# Shaping a nanobody against a MoaD-related domain

The binder covers a surface made of two helices, the edges of two strands and the adjoining loops. The target is a molybdopterin cofactor biosynthesis MoaD-related C-terminal domain-containing protein from Chloroflexota, and the binder is a 119-residue nanobody. Every structure and every effect on binding described here is computed, not measured.

Target sequence: MVLENRELRALPLWLMRDYLLELGGVEKPDGSIEGDGWQARLTQLEDFSIGSLKVGQIRLEWQAEEAANARVWPILEKKLLRAGG

Starting nanobody: QVQLVESGGGLVQAGGTLKLSCAASGSIDEFYNMAWYRQAPGKQRELVASITSRGRANYADSVKGRFTISKDNAENTLYLRMNSLKPEDTAVYYCKALDLYGGDAHTYWGQGTQVTVSS

The two are predicted to dock like this:
């Protein structure tokens, strides 16, 4: 089982959710997003402030079987780099 | 190049049943998942049902208990059986396939089939 926990700035929760859904995820009643062999949870965090600038923050909690992680995580991580850049 | 072709749409009375088919030009057992989406006029395309390569299905709340997604790997066909149809189900229904290879997600869409439910 692979576990990742990341705090992401300047990435709105709805966009991260869309990335996970694009990778085959389905939202569950408890708010988690589940794919074949993986699960993710997104949490809206308080904004981070730099002077008068407010920057949104979210937490991604990722849990995956090793095979599913190897197949899916590199693709997801690539999307996160595009969003950050 | 994967081609997906939907069929089985049409005009049906409320309470009726339809079965949609989505024929794939290649093997469907290679896809990460397949799904049905729908889009009503003036609305965004929404997920109706999805099925994983292992056969685990998921449904939108609005169709749960009325619709059934299934696939037949031997026939390379995805199905959506729609029971107890309502006027709100009126939409163009699209087949989607998702494959994960080459370090990227590859999404394929059909051209859609119209479903019209009259009251």
């Amino acid at each position: 089982m692979v576990l990742e926990n990341r705090e992401l700035r300047a990435l709105p929760l709805w966009l991260m959710r869309d990335y996970l859904l694009e990778l085959g995820g389905v939202e569950k009643p408890d708010g988690s997003i589940e794919g074949d062999g993986w699960q993710a949870r997104l949490t809206q965090l308080e904004d981070f402030s730099i002077g008068s600038l407010k920057v949104g923050q979210i937490r991604l909690e990722w849990q995956a079987e090793e095979a599913a992680n190897a197949r899916v995580w590199p693709i997801l991580e690539k999307k996160l780099l595009r969003a950050g850049g | 190049q994967v081609q997906l072709v939907e069929s089985g749409g049409g005009l049906v009375q409320a309470g009726g049943t339809l079965k949609l088919s989505c024929a794939a030009s290649g093997s469907i057992d290679e896809f990460y998942n397949m799904a049905w989406y729908r889009q009503a006029p003036g609305k965004q395309r929404e997920l109706v049902a999805s099925i994983t390569s292992r056969g685990r299905a998921n449904y939108a709340d609005s169709v749960k208990g009325r619709f059934t997604i299934s696939k037949d790997n031997a026939e390379n066909t995805l199905y959506l059986r729609m029971n107890s149809l309502k006027p709100e189900d009126t939409a163009v229904y699209y087949c989607k396939a998702l494959d994960l290879y080459g370090g990227d997600a590859h999404t394929y869409w059909g051209q859609g089939t119209q479903v019209t439910v009259s009251s």

Numbering is sequential along each chain and follows no antibody scheme. At the outset, the binder's CDR1 loop reaches target Asp36, Trp38 and Arg71. CDR2 lies along target Val26, Glu34, Asp36 and Glu65, while CDR3 meets the helices at Leu23, Arg71, Ile75 and Lys78. Each variant is built from and compared with the parent, the best design so far.

## The strands and the Asp36 loop

What happens with N58G in CDR2 and D104E in CDR3? Predicted affinity rises, and this variant becomes the parent. Binder Asp104 only grazes target Ile75 and Lys78, whereas glutamate, one carbon longer, forms a salt bridge with Lys78. Gly58 gives up most of the asparagine's contact with target Val26, and binder Thr52 gains a hydrogen bond to target Asp36. The salt bridge is a plausible source of the gain, though neither change is tested alone.

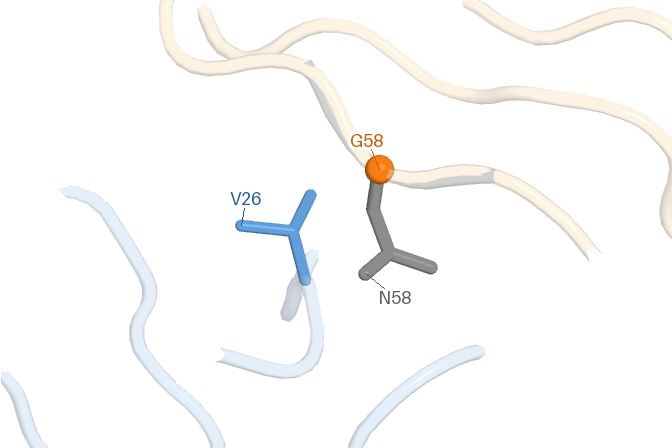
N58G beside target Val26, with the old binder laid onto the new pose; close-ups show old side chains in gray, new ones in orange and target residues in blue. Each close-up shows one of several predicted models, with close polar atoms joined by dashes; the text follows the consensus of the predictions, so the two can differ.

How do G55D and A57T fare in CDR2? Predicted affinity falls, so the parent stays. Binder position 55 has no lasting contact either way, and Thr57 skims target Val26 as alanine does. Nearby, binder Thr52 and the backbone of Ser53 and Arg54 lose hydrogen bonds to target Asp36, although Arg54 gains a salt bridge there. Replacing a flexible glycine may reshape the loop.

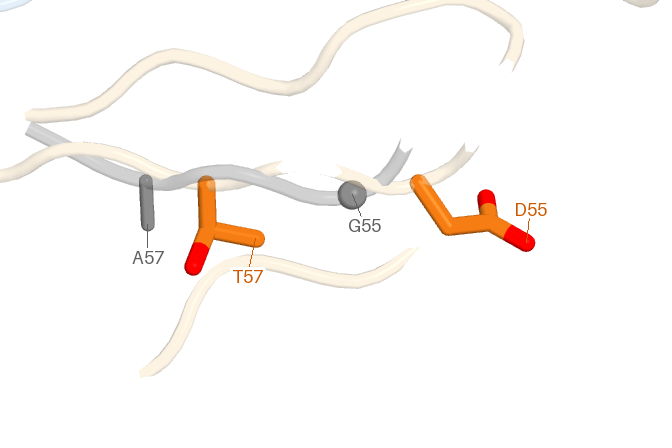
A57T and G55D, with no target residue close enough to draw.

What about Y32L, T52R and E104D, one in each loop? Together they bring a large fall in predicted affinity, and the complex cannot be modelled reliably. In the parent, binder Tyr32 rests against target Gly24, Asp36 and Arg71 and hydrogen-bonds to Trp38 and the Asp36 backbone. Leucine has neither ring nor hydroxyl, arginine may be too bulky for Thr52's place beside Asp36, and Asp104 has less reach toward Lys78.

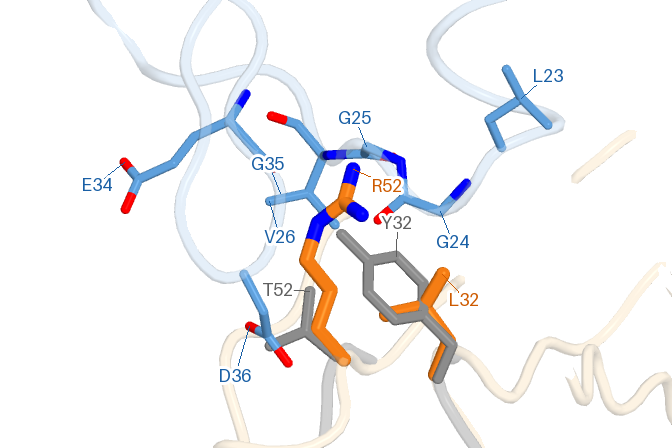
Y32L and T52R laid onto the earlier pose, near target Gly24, Val26, Glu34 and Asp36.

What follows from N33D in CDR1 and R54D in CDR2? Predicted affinity falls steeply, with no dependable pose to inspect. The parent's Asn33 touches target Gly24, and its Arg54 lies against target Asp36 and pairs with Glu65. Adding negative charge beside this acidic patch probably replaces attraction with repulsion.

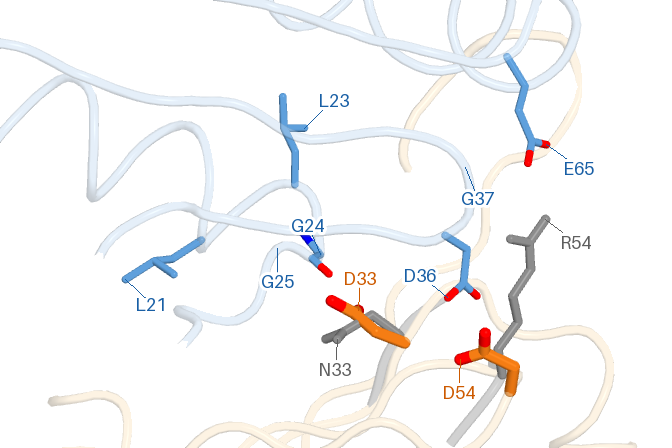
R54D and N33D laid onto the earlier pose, near target Gly24, Asp36 and Glu65.

## The helical face

What do D99V and L100I do in CDR3? There is a large fall in predicted affinity, and the binder's placement becomes uncertain. Valine cannot keep the salt bridge from binder Asp99 to target Arg71. Isoleucine branches closer to the backbone than Leu100, so it may fit less well against target Arg71 and Ile75.

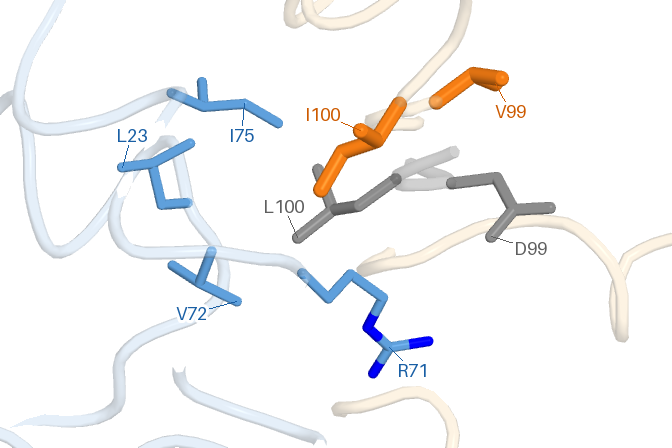
L100I and D99V with target Leu23, Arg71, Val72 and Ile75.

How does CDR3 respond to E104D with A105D? Predicted affinity falls sharply, leaving no trustworthy model. Shortening binder Glu104 risks its salt bridge with target Lys78, but the starting design has Asp104 and still finds a pose. That casts suspicion on Asp105, which puts a charge where alanine brushes the target's nonpolar Leu23 and Ile75.

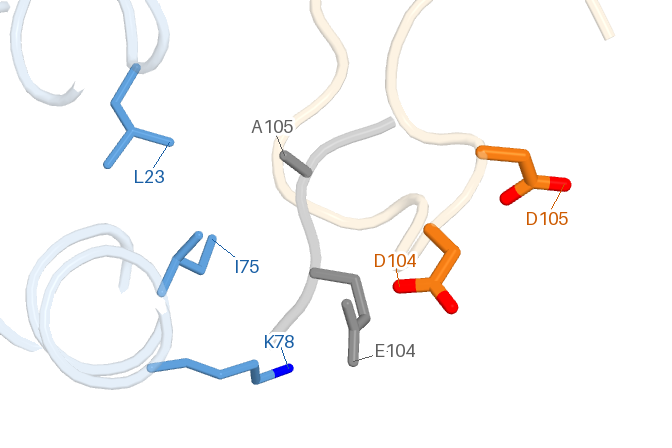
E104D and A105D laid onto the earlier pose, beside target Leu23, Ile75 and Lys78.

And L98S with L100Y, in the same loop? Again predicted affinity falls a long way, and the pose is unresolved. Binder Leu98 covers target Leu23, a hydrophobic contact that small, polar serine is unlikely to replace. Tyrosine adds bulk where Leu100 meets target Arg71 and Ile75. This variant cannot separate the two effects.

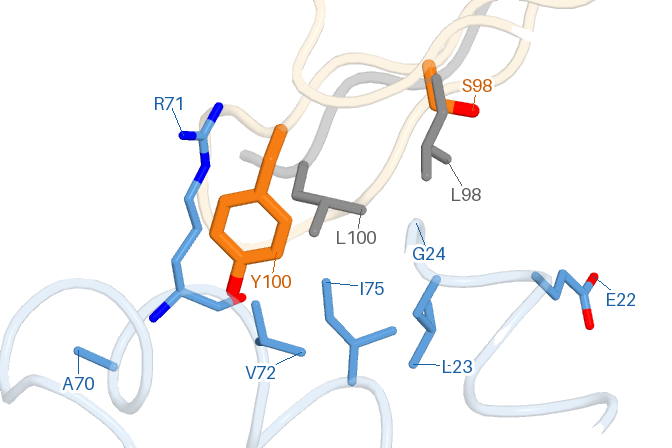
L100Y and L98S laid onto the earlier pose, near target Leu23, Arg71, Val72 and Ile75.

What comes of G102D and G103N in CDR3? Predicted affinity rises, and both changes are carried forward. Binder Gly103 is only loosely near target Ile75 and Lys78, while Asn103 hydrogen-bonds to Lys78 through its backbone. Position 102 makes no persistent contact before or after. Replacing the glycines may steady the loop, and the added negative charge may suit the nearby lysine.

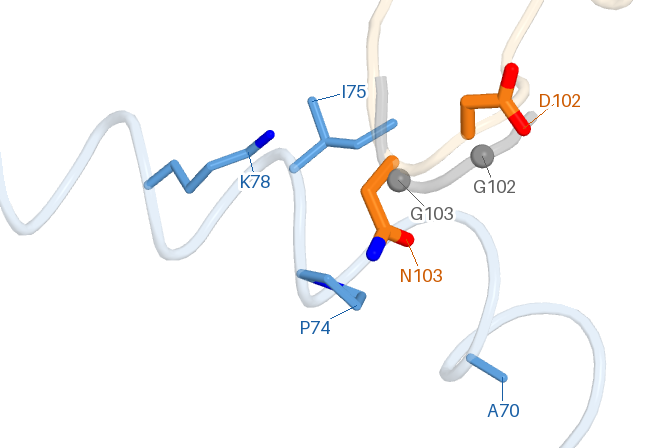
G103N and G102D near target Pro74, Ile75 and Lys78.

## Around Val26, Leu23 and Arg71

How do T52K, R56S and A57T work out in CDR2? The fall in predicted affinity is large, and no clear binding position emerges. The parent's Thr52 touches target Val26 while hydrogen-bonding to Asp36. Lysine, like arginine earlier, may be too long for that spot despite its complementary charge. Ser56 also forfeits the salt bridge to target Glu34, and position 57 starts with little contact to lose.

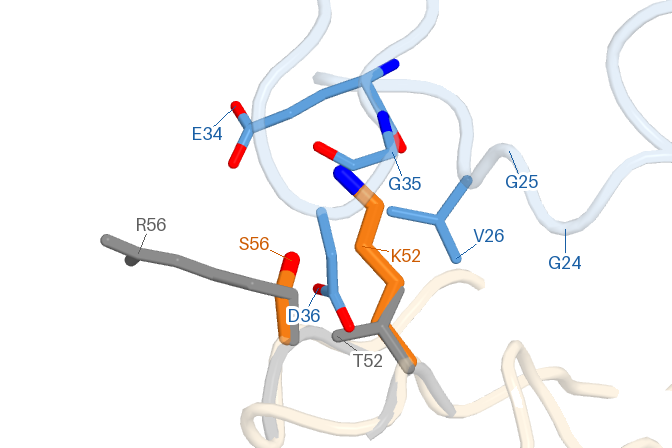
T52K and R56S laid onto the earlier pose, near target Val26, Glu34 and Asp36.

What if A57T in CDR2 joins L100I and A105L in CDR3? Predicted affinity falls. Binder Ile100 still touches target Arg71 but loses leucine's contact with Ile75 and its backbone hydrogen bond to Arg71. Leu105 presses against target Leu23 and Ile75 more than alanine does, yet binder Asn103 loses its bond to Lys78. Thr57 remains marginal. The extra hydrophobic contact may come at the cost of displacing CDR3.

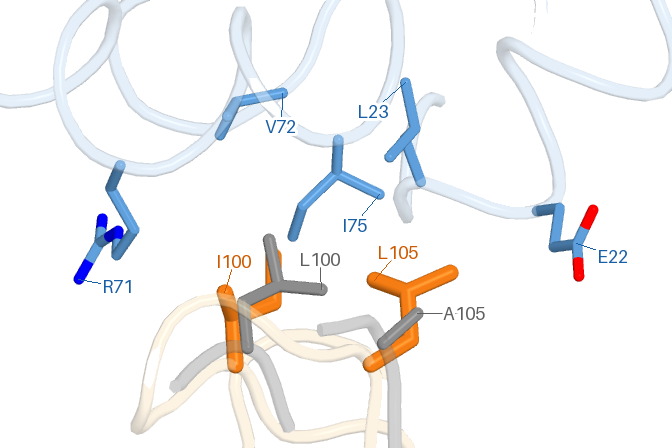
L100I and A105L against target Leu23, Arg71 and Ile75.

Where do Y101K and A105L in CDR3 lead? Predicted affinity falls heavily, and the modelled arrangement is unreliable. Binder Tyr101 has no regular target contact, so lost contacts do not explain this. Lysine could be unwelcome near target Arg71 and Lys78, or Leu105 could crowd the space by Leu23 and Ile75.

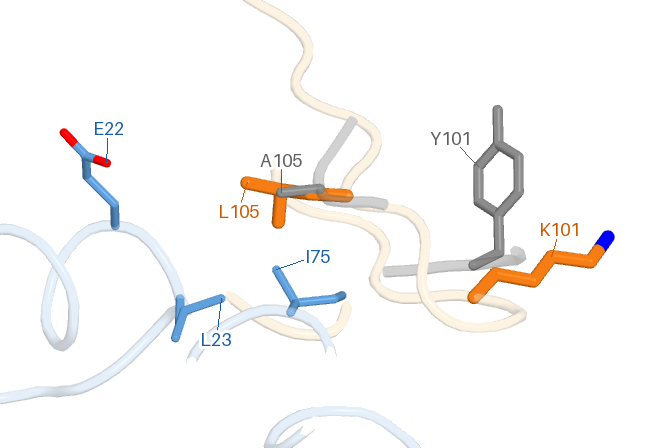
A105L and Y101K with target Glu22, Leu23 and Ile75.

What is the effect of Y32F in CDR1 with R56Q and G58L in CDR2? A large fall in predicted affinity follows, without a credible pose. Phenylalanine keeps the ring of binder Tyr32 but cannot hydrogen-bond to target Trp38. Gln56 lacks the charge to pair with target Glu34, and Leu58 adds bulk beside Val26. Any of these could contribute.

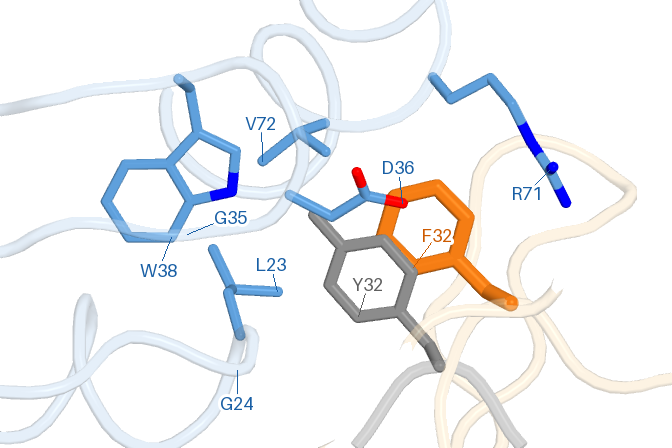
Y32F among target Gly24, Asp36, Trp38 and Arg71.

How about Y32D in CDR1 with S50Y in CDR2? Predicted affinity falls far below the parent's. Binder Asp32 forms a salt bridge with target Arg71 but loses tyrosine's contacts with Gly24, Asp36 and Trp38. Tyr50 leans on target Val26, which serine hardly reaches, while binder Thr52 loses both Val26 and Asp36. The new contacts apparently do not make up for the old.

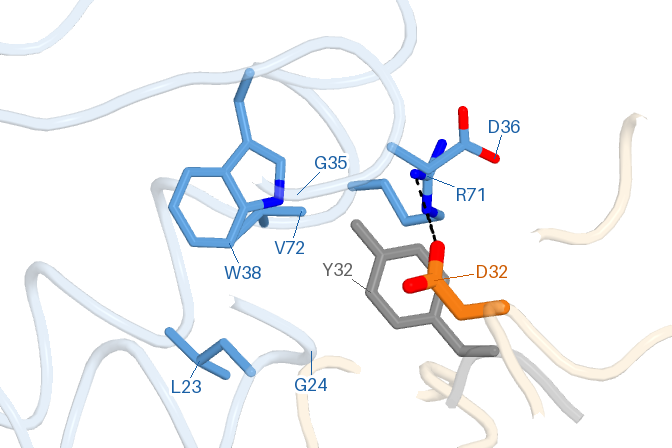
Y32D among target Gly24, Asp36, Trp38 and Arg71.

## Across the interface, from helices to Glu34

What do R56N in CDR2 and L100Y in CDR3 bring? Predicted affinity rises, making this the new parent. Binder Tyr100 keeps leucine's contacts with target Arg71 and Ile75, extends to Leu23 and Val72, and hydrogen-bonds to the Leu23 backbone. Asn56 replaces the salt bridge to target Glu34 with a hydrogen bond. The ring's broader fit probably drives the gain, even though binder Tyr32 loses Gly24 and Trp38 and Thr52 loses its bond to Asp36. In hindsight, L98S looks the likelier problem in the earlier pairing with L100Y.

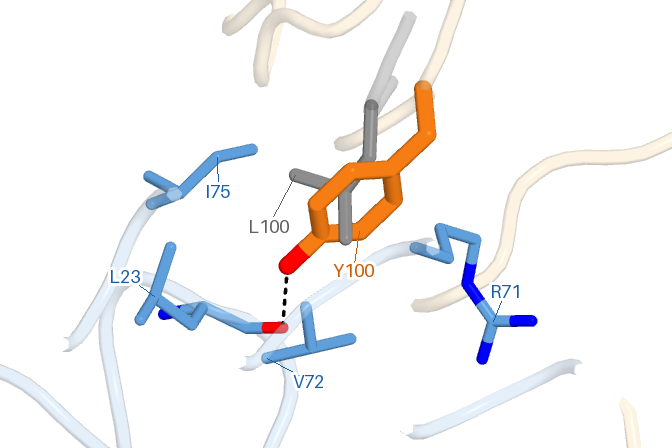
L100Y with target Leu23, Arg71, Val72 and Ile75.

What happens with E30S in CDR1 and A105L in CDR3? Predicted affinity falls markedly. Binder position 30 makes no stable contact as either residue. Leu105 now settles against target Leu23, while binder Tyr100 loses its packing there, suggesting competition for space. Every variant containing A105L has a lower predicted affinity than its parent, though the change is never isolated.

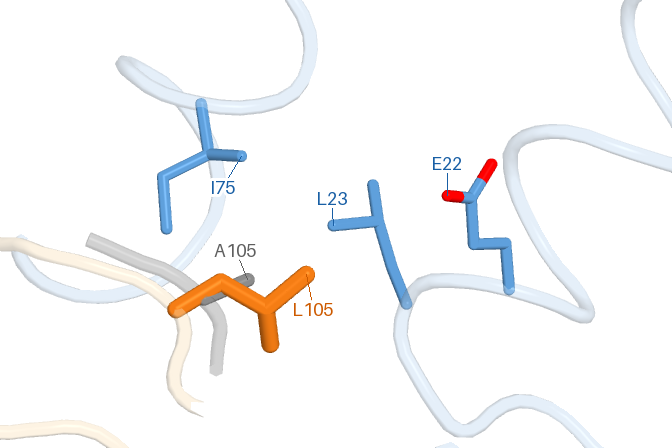
A105L beside target Glu22, Leu23 and Ile75.

How do S50T and G58N fare in CDR2? Predicted affinity takes a large fall. Both add contacts where the parent has only faint ones: binder Thr50 meets target Val26, and the restored Asn58 hydrogen-bonds to target Lys28. However, binder Thr52 leaves Val26, Arg54 no longer lies against Asp36, and Asn56 loses its bond to Glu34. The larger side chains may push CDR2 out of position.

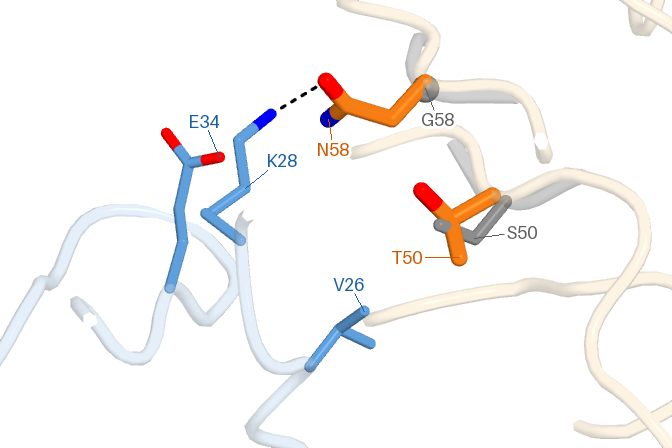
G58N and S50T near target Val26, Lys28 and Glu34, with the old binder laid onto the new pose.

What results from E30S in CDR1 with N56S and A57T in CDR2? Predicted affinity rises, and all three changes are kept. Binder Ser56 retains the hydrogen bond to target Glu34, nestles against that residue and also bonds to Lys28. Position 57 goes from grazing Val26 to a backbone hydrogen bond with Lys28, and binder Thr52 regains its bond to Asp36. Ser30 still makes no lasting contact. Each new residue also appears in a rejected variant, so its value seems to depend on its neighbours.

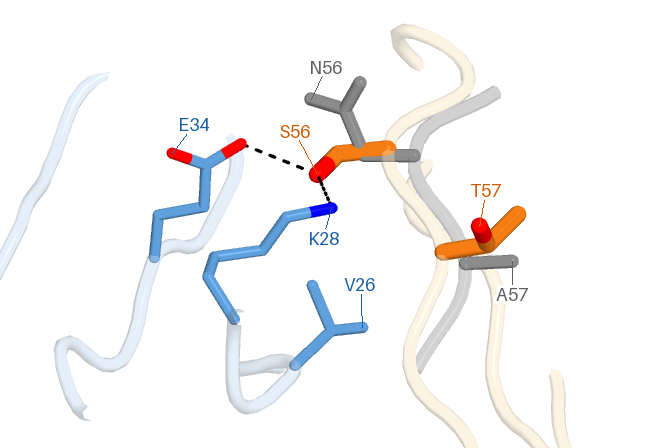
N56S and A57T beside target Val26, Lys28 and Glu34.

## The whole interface

That last variant is the best overall, with a confidently modelled interface and a predicted affinity far above the start. It carries E30S, R56S, A57T, N58G, L100Y, G102D, G103N and D104E.

Final nanobody: QVQLVESGGGLVQAGGTLKLSCAASGSIDSFYNMAWYRQAPGKQRELVASITSRGSTGYADSVKGRFTISKDNAENTLYLRMNSLKPEDTAVYYCKALDYYDNEAHTYWGQGTQVTVSS

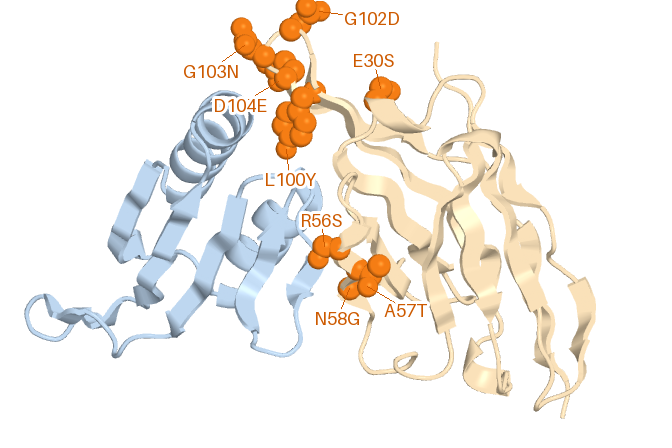
The final complex, with the target in pale blue, the binder in pale orange and the side chains that differ from the start as orange spheres.

On the target's helices, the predictions favor hydrophobic coverage with a charged edge. Binder Leu98 covers Leu23, and Tyr100 spans Leu23, Arg71, Val72 and Ile75, its hydroxyl suited to bonding with exposed backbone. Binder position 104 does well with an acid long enough to reach target Lys78. In CDR1, the predictions favor keeping Tyr32 against target Arg71 and neutral Asn33 against Gly24.

Along the strands and the Asp36 loop, they favor compact polar residues: binder Thr52 for Val26 and Asp36, Ser56 for Lys28 and Glu34, and Thr57, whose backbone meets Lys28. The backbone of binder Ser53 and Arg54 holds target Asp36, while the positive side chain of Arg54 reaches Glu65.

The predictions disfavor long basic residues at binder position 52, acids at 33 and 54, and anything tried that is larger than Ser50, Gly58 or Ala105. These are inferences from combined changes, but they share a theme: a new contact tends not to help when it dislodges those around it.